# Side-chain replacements in a nanobody against a DUF4878 domain-containing protein

The starting design is a 120-residue nanobody that sits, mainly through its CDR3 loop, on a largely hydrophobic surface of its target, a DUF4878 domain-containing protein from the Terrabacteria group. All structures and binding outcomes described here are computed, and none comes from an experiment.

Target sequence: MSAEPGDVRAAVERTARAVMTGNLAQVMADLAPEAMAQLMQLASGAQGLSPAQLPSIDGFEVEEVSSSAEEARYRVRFRSSMGSVTVATTWRPMVGQWKVVEIGLAGFELAEGGGPPPER

Starting design: QWQLVESGGGLVQAGGSLRLSCTASGFTLSFFDNGWYRQTAGNEREWVALIDRGGSTKYADSVKGRFTISRDNAKNTVYLQMNSLKPEDTAVYYCTAELKGLFLGYLRYWGQGTPVTVSS

Modelled complex:
């Protein structure tokens, strides 16, 4: 496998799998410092679930939005028994590897739901 | 690079006390939520206690009033003070660094575990 920055989709899939399997160390290794603050901000929102009530992530889909030698944008949709969450990510090559430089929430879908999305 | 090293486990009589320690290296523990979990043979890991990034604590019902989680940021160490121990507290105890997930889950990094045996 190449360490060259041109293999961005493999990097996105590796990081998405680390999220699905709950691997904090790998997720943090894939982030540039500027994305760290955004991740911590997203994580500081009220969740309502205790650690004993964690839903499992059971899959993900990866969608390329744009890609160039200097920047790629990908959406990743994570699925669970409670619904799905879509994350928008921006990637840039850094020291021979792609790193996440920007993270945002792109959407929710509730399982079985026709009702309004839950508030934060 | 990242390590969590638990210590302080051992054999203790029912009614006794034990203090577990968990020291992080390669990262700053207080940037994350920190937890203690325990596991008996043949069972899934059970959440015991959590201290969040702001210092607020939560406990499983089975340990409330007996166990206290605390953190010393200068020592990069989280503790579990276990008082009034019962034989059912016998388990391998694991510490964690965690990030509460926007994705309906937790990202975790696990320590290696320290065994605790409470004899009657």
């Amino acid at each position: 496998m190449s360490a060259e920055p041109g293999d961005v989709r493999a990097a996105v899939e590796r990081t998405a799998r680390a999220v699905m399997t709950g691997n904090l160390a790998q997720v943090m290794a894939d982030l540039a410092p500027e994305a760290m603050a955004q991740l911590m901000q997203l994580a500081s929102g009220a969740q309502g679930l205790s650690p004993a009530q964690l839903p499992s992530i059971d899959g993900f889909e990866v969608e390329e939005v744009s890609s160039s030698a200097e920047e790629a944008r990908y959406r990743v949709r994570f699925r669970s028994s409670m619904g799905s969450v879509t994350v928008a990510t921006t990637w840039r090559p850094m020291v021979g590897q792609w790193k996440v430089v920007e993270i945002g929430l792109a959407g929710f879908e509730l399982a079985e739901g026709g009702g309004p999305p839950p508030e934060r | 690079q990242w390590q969590l090293v638990e210590s302080g486990g051992g054999l203790v009589q029912a009614g006794g006390s034990l203090r577990l320690s968990c020291t992080a290296s390669g990262f700053t523990l207080s940037f994350f939520d920190n937890g203690w979990y325990r596991q008996t043979a043949g069972n899934e890991r059970e959440w015991v206690a959590l201290i969040d990034r702001g210092g607020s604590t939560k406990y499983a019902d089975s340990v409330k009033g007996r166990f206290t989680i605390s953190r010393d940021n200068a020592k990069n160490t989280v503790y579990l003070q276990m008082n009034s121990l019962k034989p059912e507290d016998t388990a391998v105890y694991y510490c964690t660094a965690e990030l509460k997930g926007l994705f309906l889950g937790y990202l975790r990094y696990w320590g290696q575990g320290t065994p605790v045996t409470v004899s009657s």

Residues are numbered sequentially along each chain, not by an antibody scheme. The binder's W2, F32, L99, L107 and Y109 gather around L24 on a target helix, with L99 also reaching target L39, M40 and A43. Binder W47 and Y106 rest against target P51, binder F103 meets target V85 on a strand, and binder R108 forms a main-chain hydrogen bond with target G22. Each candidate is made from, and compared with, the best design so far.

1. With E98P and L102G in CDR3, predicted binding is greatly reduced. E98 only grazes target L24, as L102 does target V85, yet the candidate cannot be placed reliably on the target. Such light contacts do not explain the loss, although a rigid proline and a flexible glycine may together disturb the loop's shape.

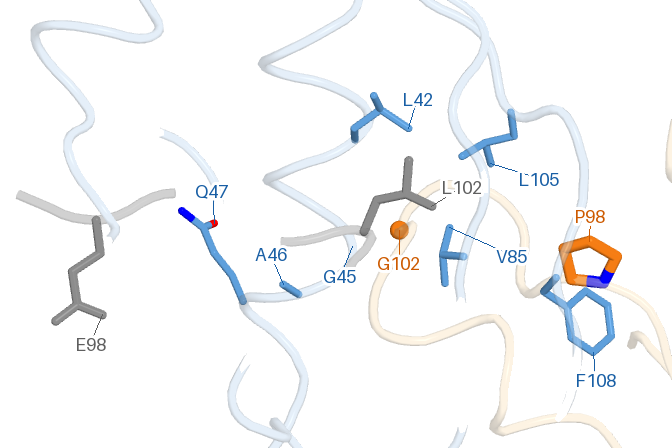
E98P and L102G near target L42, V85, L105 and F108, with old side chains gray, new ones orange and target residues blue. In every panel, a dashed line is a polar contact in that particular model; the discussion ignores those that don't recur across predictions.

2. The candidate carrying F32G in CDR1 and L104T in CDR3 is a far poorer predicted binder, with no dependable bound arrangement. F32 lies against target L24, M28 and M40, whereas L104 has no consistent partner. Removing the ring from that nonpolar patch is the likelier cause, but the replacements are not tested separately.

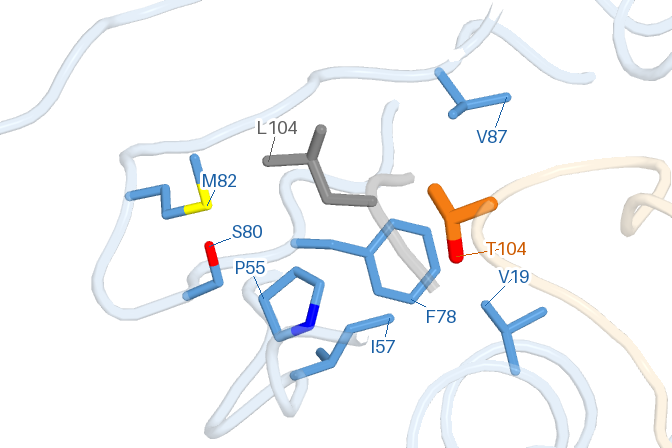
L104T, laid onto the earlier design's pose, near target I57, F78 and M82.

3. Predicted binding is improved by F31D in CDR1 together with K100R in CDR3, and both are carried forward. Binder position 31 only skims target M40 before and after. K100 brushes target A43 and Q47, while R100 hydrogen-bonds to the backbone of target L49. Arginine's long reach and donor-rich tip suit an exposed loop backbone, which may account for the pair's gain.

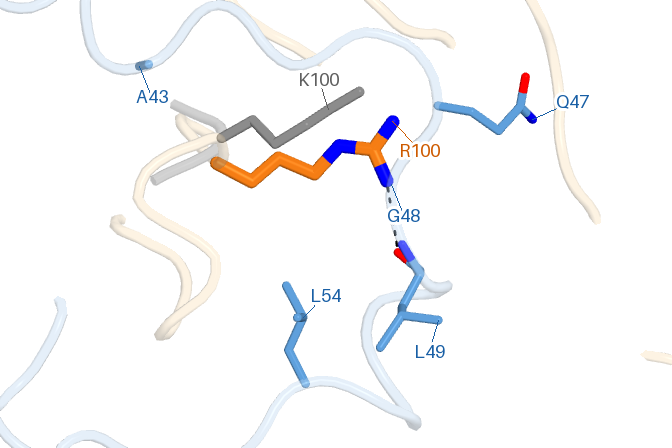
K100R beside target A43, Q47, L49 and L54.

4. The CDR3 replacements E98D and R108K underperform severely in silico. In the best design so far, E98 has marginal contact with target L24, and R108 pairs its backbone with those of target G22 and L24. The candidate has no trustworthy placement. Both charges are conserved and lysine could make the same backbone bonds, so the contacts leave this result unexplained.

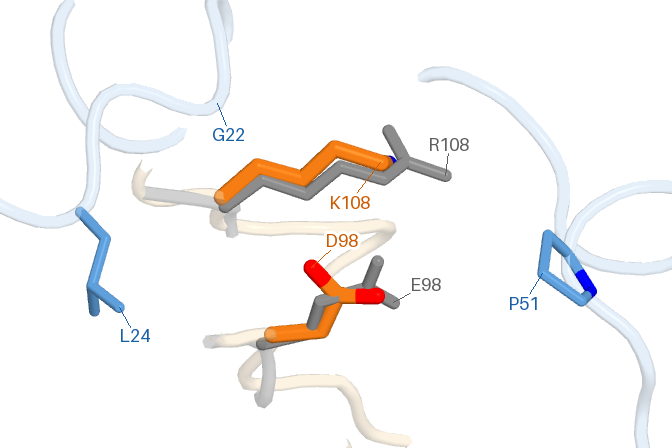
E98D and R108K with target G22, L24 and P51.

5. Combining R100Y and G105W in CDR3 gives a poorer predicted binder. Y100 trades the bond to target L49 for a main-chain bond with target S44 and contact with A46. W105, despite its size, only brushes target V19, I57 and F78. Binder L104 gains target G83 while binder F103 loses target V85, suggesting that the rings shift the loop without seating the tryptophan.

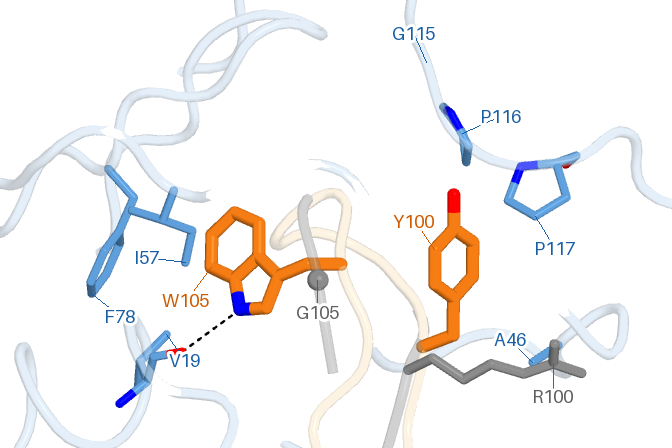
R100Y and G105W among target V19, A46, I57 and F78.

6. With R100D and R108K, predicted binding is essentially unchanged, and neither is kept. D100 gives up target L49 but lies against target A43 and A46, hydrogen-bonding to the latter's backbone. Binder L50 gains target P51 and binder F103 loses target V85, so the exchanges may balance. K108 preserves the backbone bonds to target G22 and L24, which points to E98D as the likelier problem in candidate 4.

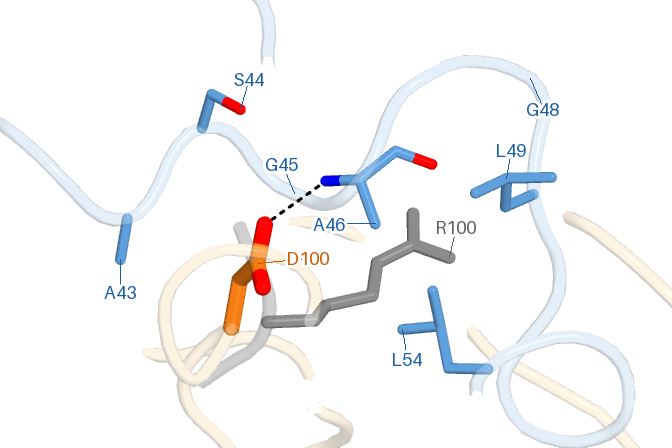
R100D beside target A43, A46 and L49.

7. The CDR3 pair G101L and F103Y outperforms the best design so far in silico and is adopted. Where glycine hardly reaches the target, L101 settles against its helical L39, L42 and A43. Y103 retains target V85 and F108 but releases M82 and L110. The added hydrophobic cover on the helix plausibly outweighs these losses and those of binder F32 with target M40 and binder W47 with target S50.

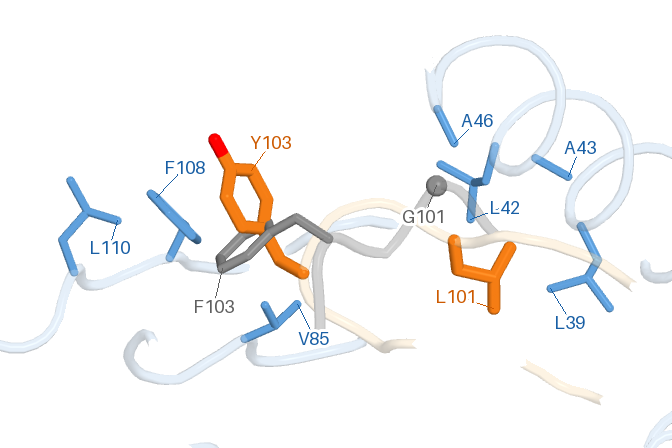
G101L and F103Y with target L39, L42, A43, V85 and F108.

8. Predicted binding falls sharply with K58N in CDR2 and L99F in CDR3. K58 has no stable partner, and N58 merely skims target S50. F99 keeps target L24, L39 and A43 but exchanges M40 for M36. Binder L101 loses target L39, although binder W47 and L104 gain contacts. The ring may be too bulky for a central site that accommodates leucine.

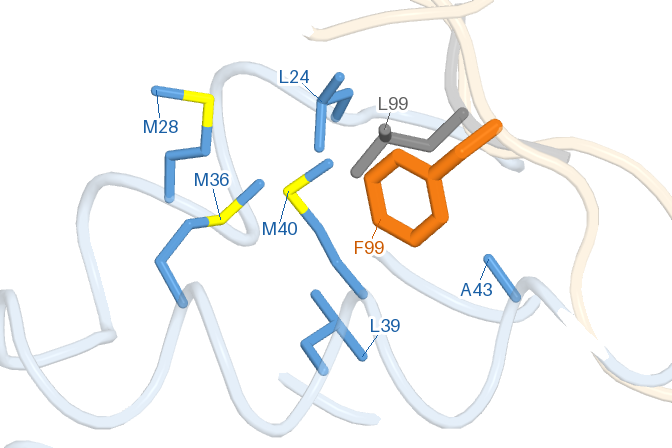
L99F among target L24, M36, L39, M40 and A43.

9. Y103L with L104V, both in CDR3, underperforms in silico. L103 keeps target V85 and F108, adding L110 and a hydrogen bond with S80, while V104 adds target I57 to F78 and V85. Binder K58 gains a bond to target G48, but binder L101 again loses target L39. With contacts mostly gained, the decline has no clear structural explanation.

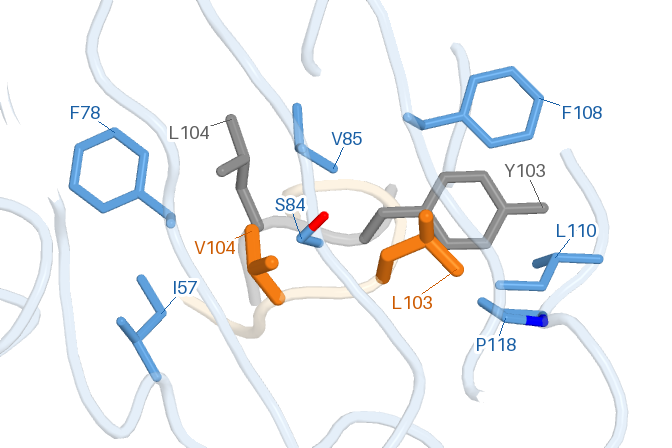
Y103L and L104V near target I57, F78, V85, F108 and L110.

10. Introducing L101T and G105I into CDR3 yields a better predicted binder, and both are retained. T101 releases target L42 and A43 but stays against L39 and hydrogen-bonds to its backbone. G105 only grazes target P55, whereas I105 nestles against target V19, F78 and V85, a nonpolar patch suited to a branched aliphatic side chain. Either replacement could drive the gain, and contacts also shift elsewhere, with binder F32 exchanging target M28 for M40.

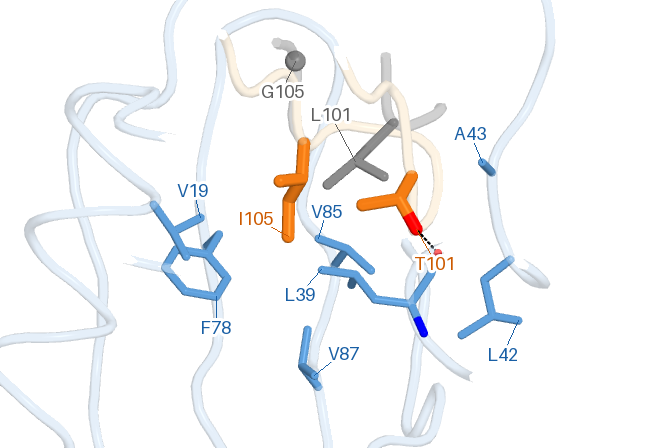
L101T and G105I with target V19, L39, F78 and V85.

11. Predicted binding is reduced by E98Y and Y109W in CDR3. Binder position 98 stays peripheral, brushing target L24 in place of P51, and W109 covers target L24 and A25 as tyrosine does. Binder R100 loses its bond to target L49, and binder L50 leaves target P51. The larger rings appear to unsettle other contacts while adding little themselves.

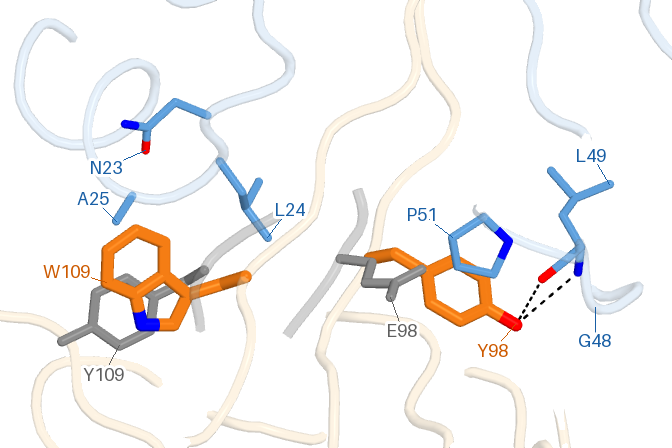
E98Y and Y109W near target L24, A25, L49 and P51.

12. The CDR3 replacements T101Y and L102V perform about as well in silico as the best design so far, which stays in place. Y101 lacks threonine's hydrogen bond but spreads across target L39, L42 and V87. V102 keeps target L105 and exchanges L42 and V87 for V85. The larger residue seems to take over surface that its shortened neighbour vacates.

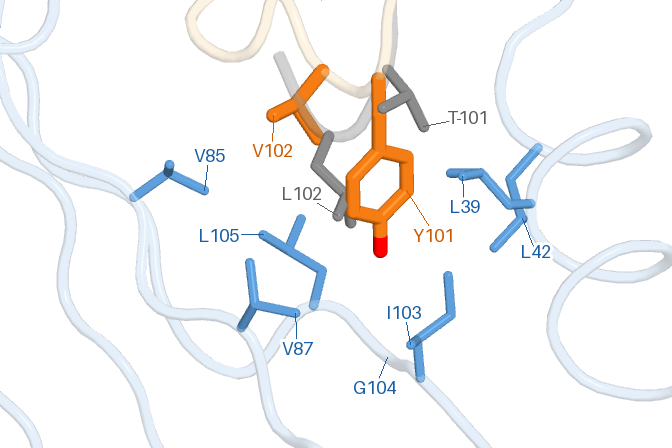
T101Y and L102V among target L39, L42, V85, V87 and L105.

13. Y103F and L104A together make a poorer predicted binder. L104 lies along target M82, G83, S84 and V85, whereas A104 makes only glancing contacts. F103 moves from target L105 and F108 to M82 and V85, perhaps filling the space left by leucine. Binder T101 also loses its bond to target L39, and a new bond from binder R53 to target A43 apparently fails to compensate.

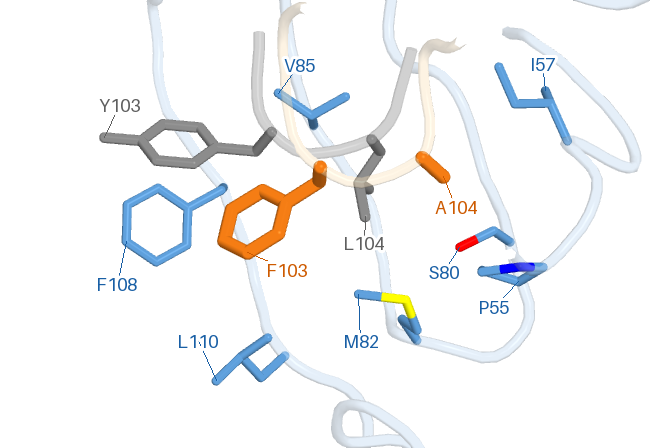
Y103F and L104A near target I57, S80, M82, V85 and F108.

14. With I105E and L107F in CDR3, the candidate underperforms by a wide margin in silico and has no reliable placement. I105 occupies the patch at target V19, F78 and V85, and L107 fits against target V19, G22, L24 and V27. Burying a charge at the first site or crowding the second could each be responsible.

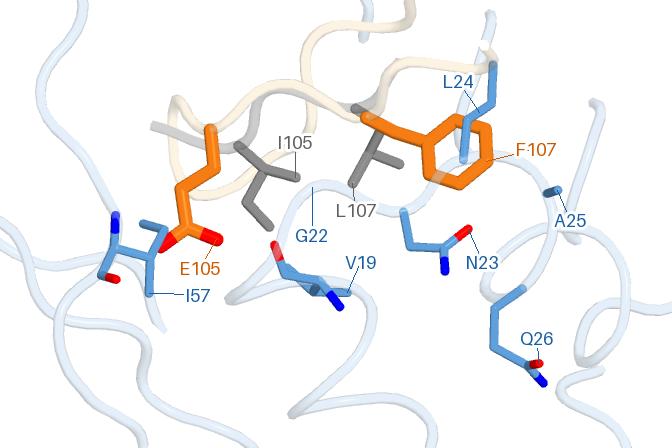
I105E and L107F, laid onto the earlier design's pose, near target V19, G22, L24 and I57.

15. Restoring two starting residues through Y103F and I105G greatly reduces predicted binding. Glycine gives up target V19, F78 and V85, while F103 leaves target L105 and F108 for V85. Binder T101 also detaches from target L39. Candidate 13 shares Y103F and suffers less, which suggests that isoleucine matters here, although neither replacement is isolated.

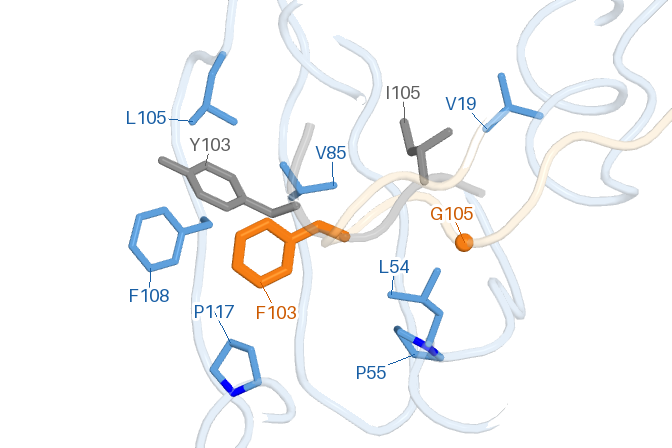
Y103F and I105G with target V19, P55, V85, L105 and F108.

16. The CDR3 pair L99F and L107I produces a much poorer predicted binder, whose position on the target is uncertain. Both original leucines touch target L24, with L99 extending to target L39 and M40 and L107 to target V19, G22 and V27. The replacements remain hydrophobic, so shape is the probable issue, consistent with L99F in candidate 8.

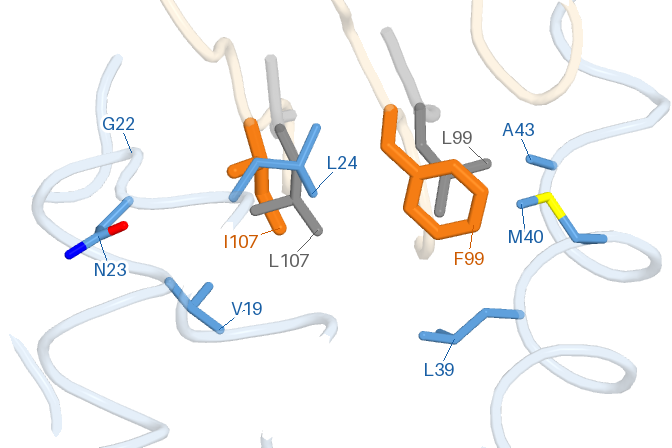
L99F and L107I among target V19, L24, L39 and M40.

The best design overall is candidate 10. It differs from the start by F31D, K100R, G101T, F103Y and G105I, and it is a far better predicted binder with a confidently modelled interface.

Final design: QWQLVESGGGLVQAGGSLRLSCTASGFTLSDFDNGWYRQTAGNEREWVALIDRGGSTKYADSVKGRFTISRDNAKNTVYLQMNSLKPEDTAVYYCTAELRTLYLIYLRYWGQGTPVTVSS

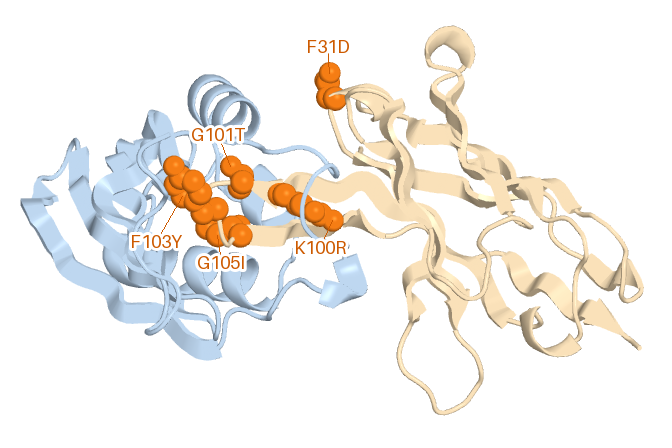
The final complex, with the target pale blue, the binder pale orange and the side chains that differ from the start as orange spheres.

Against this target, the predictions favor a largely hydrophobic CDR3 that spans helices and strands. Binder F32, L99 and L107, supported by W2 and Y109, surround target L24, with leucine preferred at 99 and 107. Binder L102, Y103, L104 and I105 extend the interface over the strands, where the best results come with tyrosine at 103, leucine at 104 and a branched aliphatic residue at 105. Binder W47, L50 and Y106 cover target P51.

The modelled hydrogen bonds go to the target's backbone, from binder K58, R100, T101 and R108. Binder positions 100 to 102 tolerate some variation when alternative contacts form. Because replacements come in pairs, individual preferences remain inferences. With that caveat, the predictions argue against stripping the side chain at binder positions 32, 104 or 105, placing charge or great bulk at 105, reshaping the leucines at 99 and 107, and replacing E98, despite its slight contact with the target.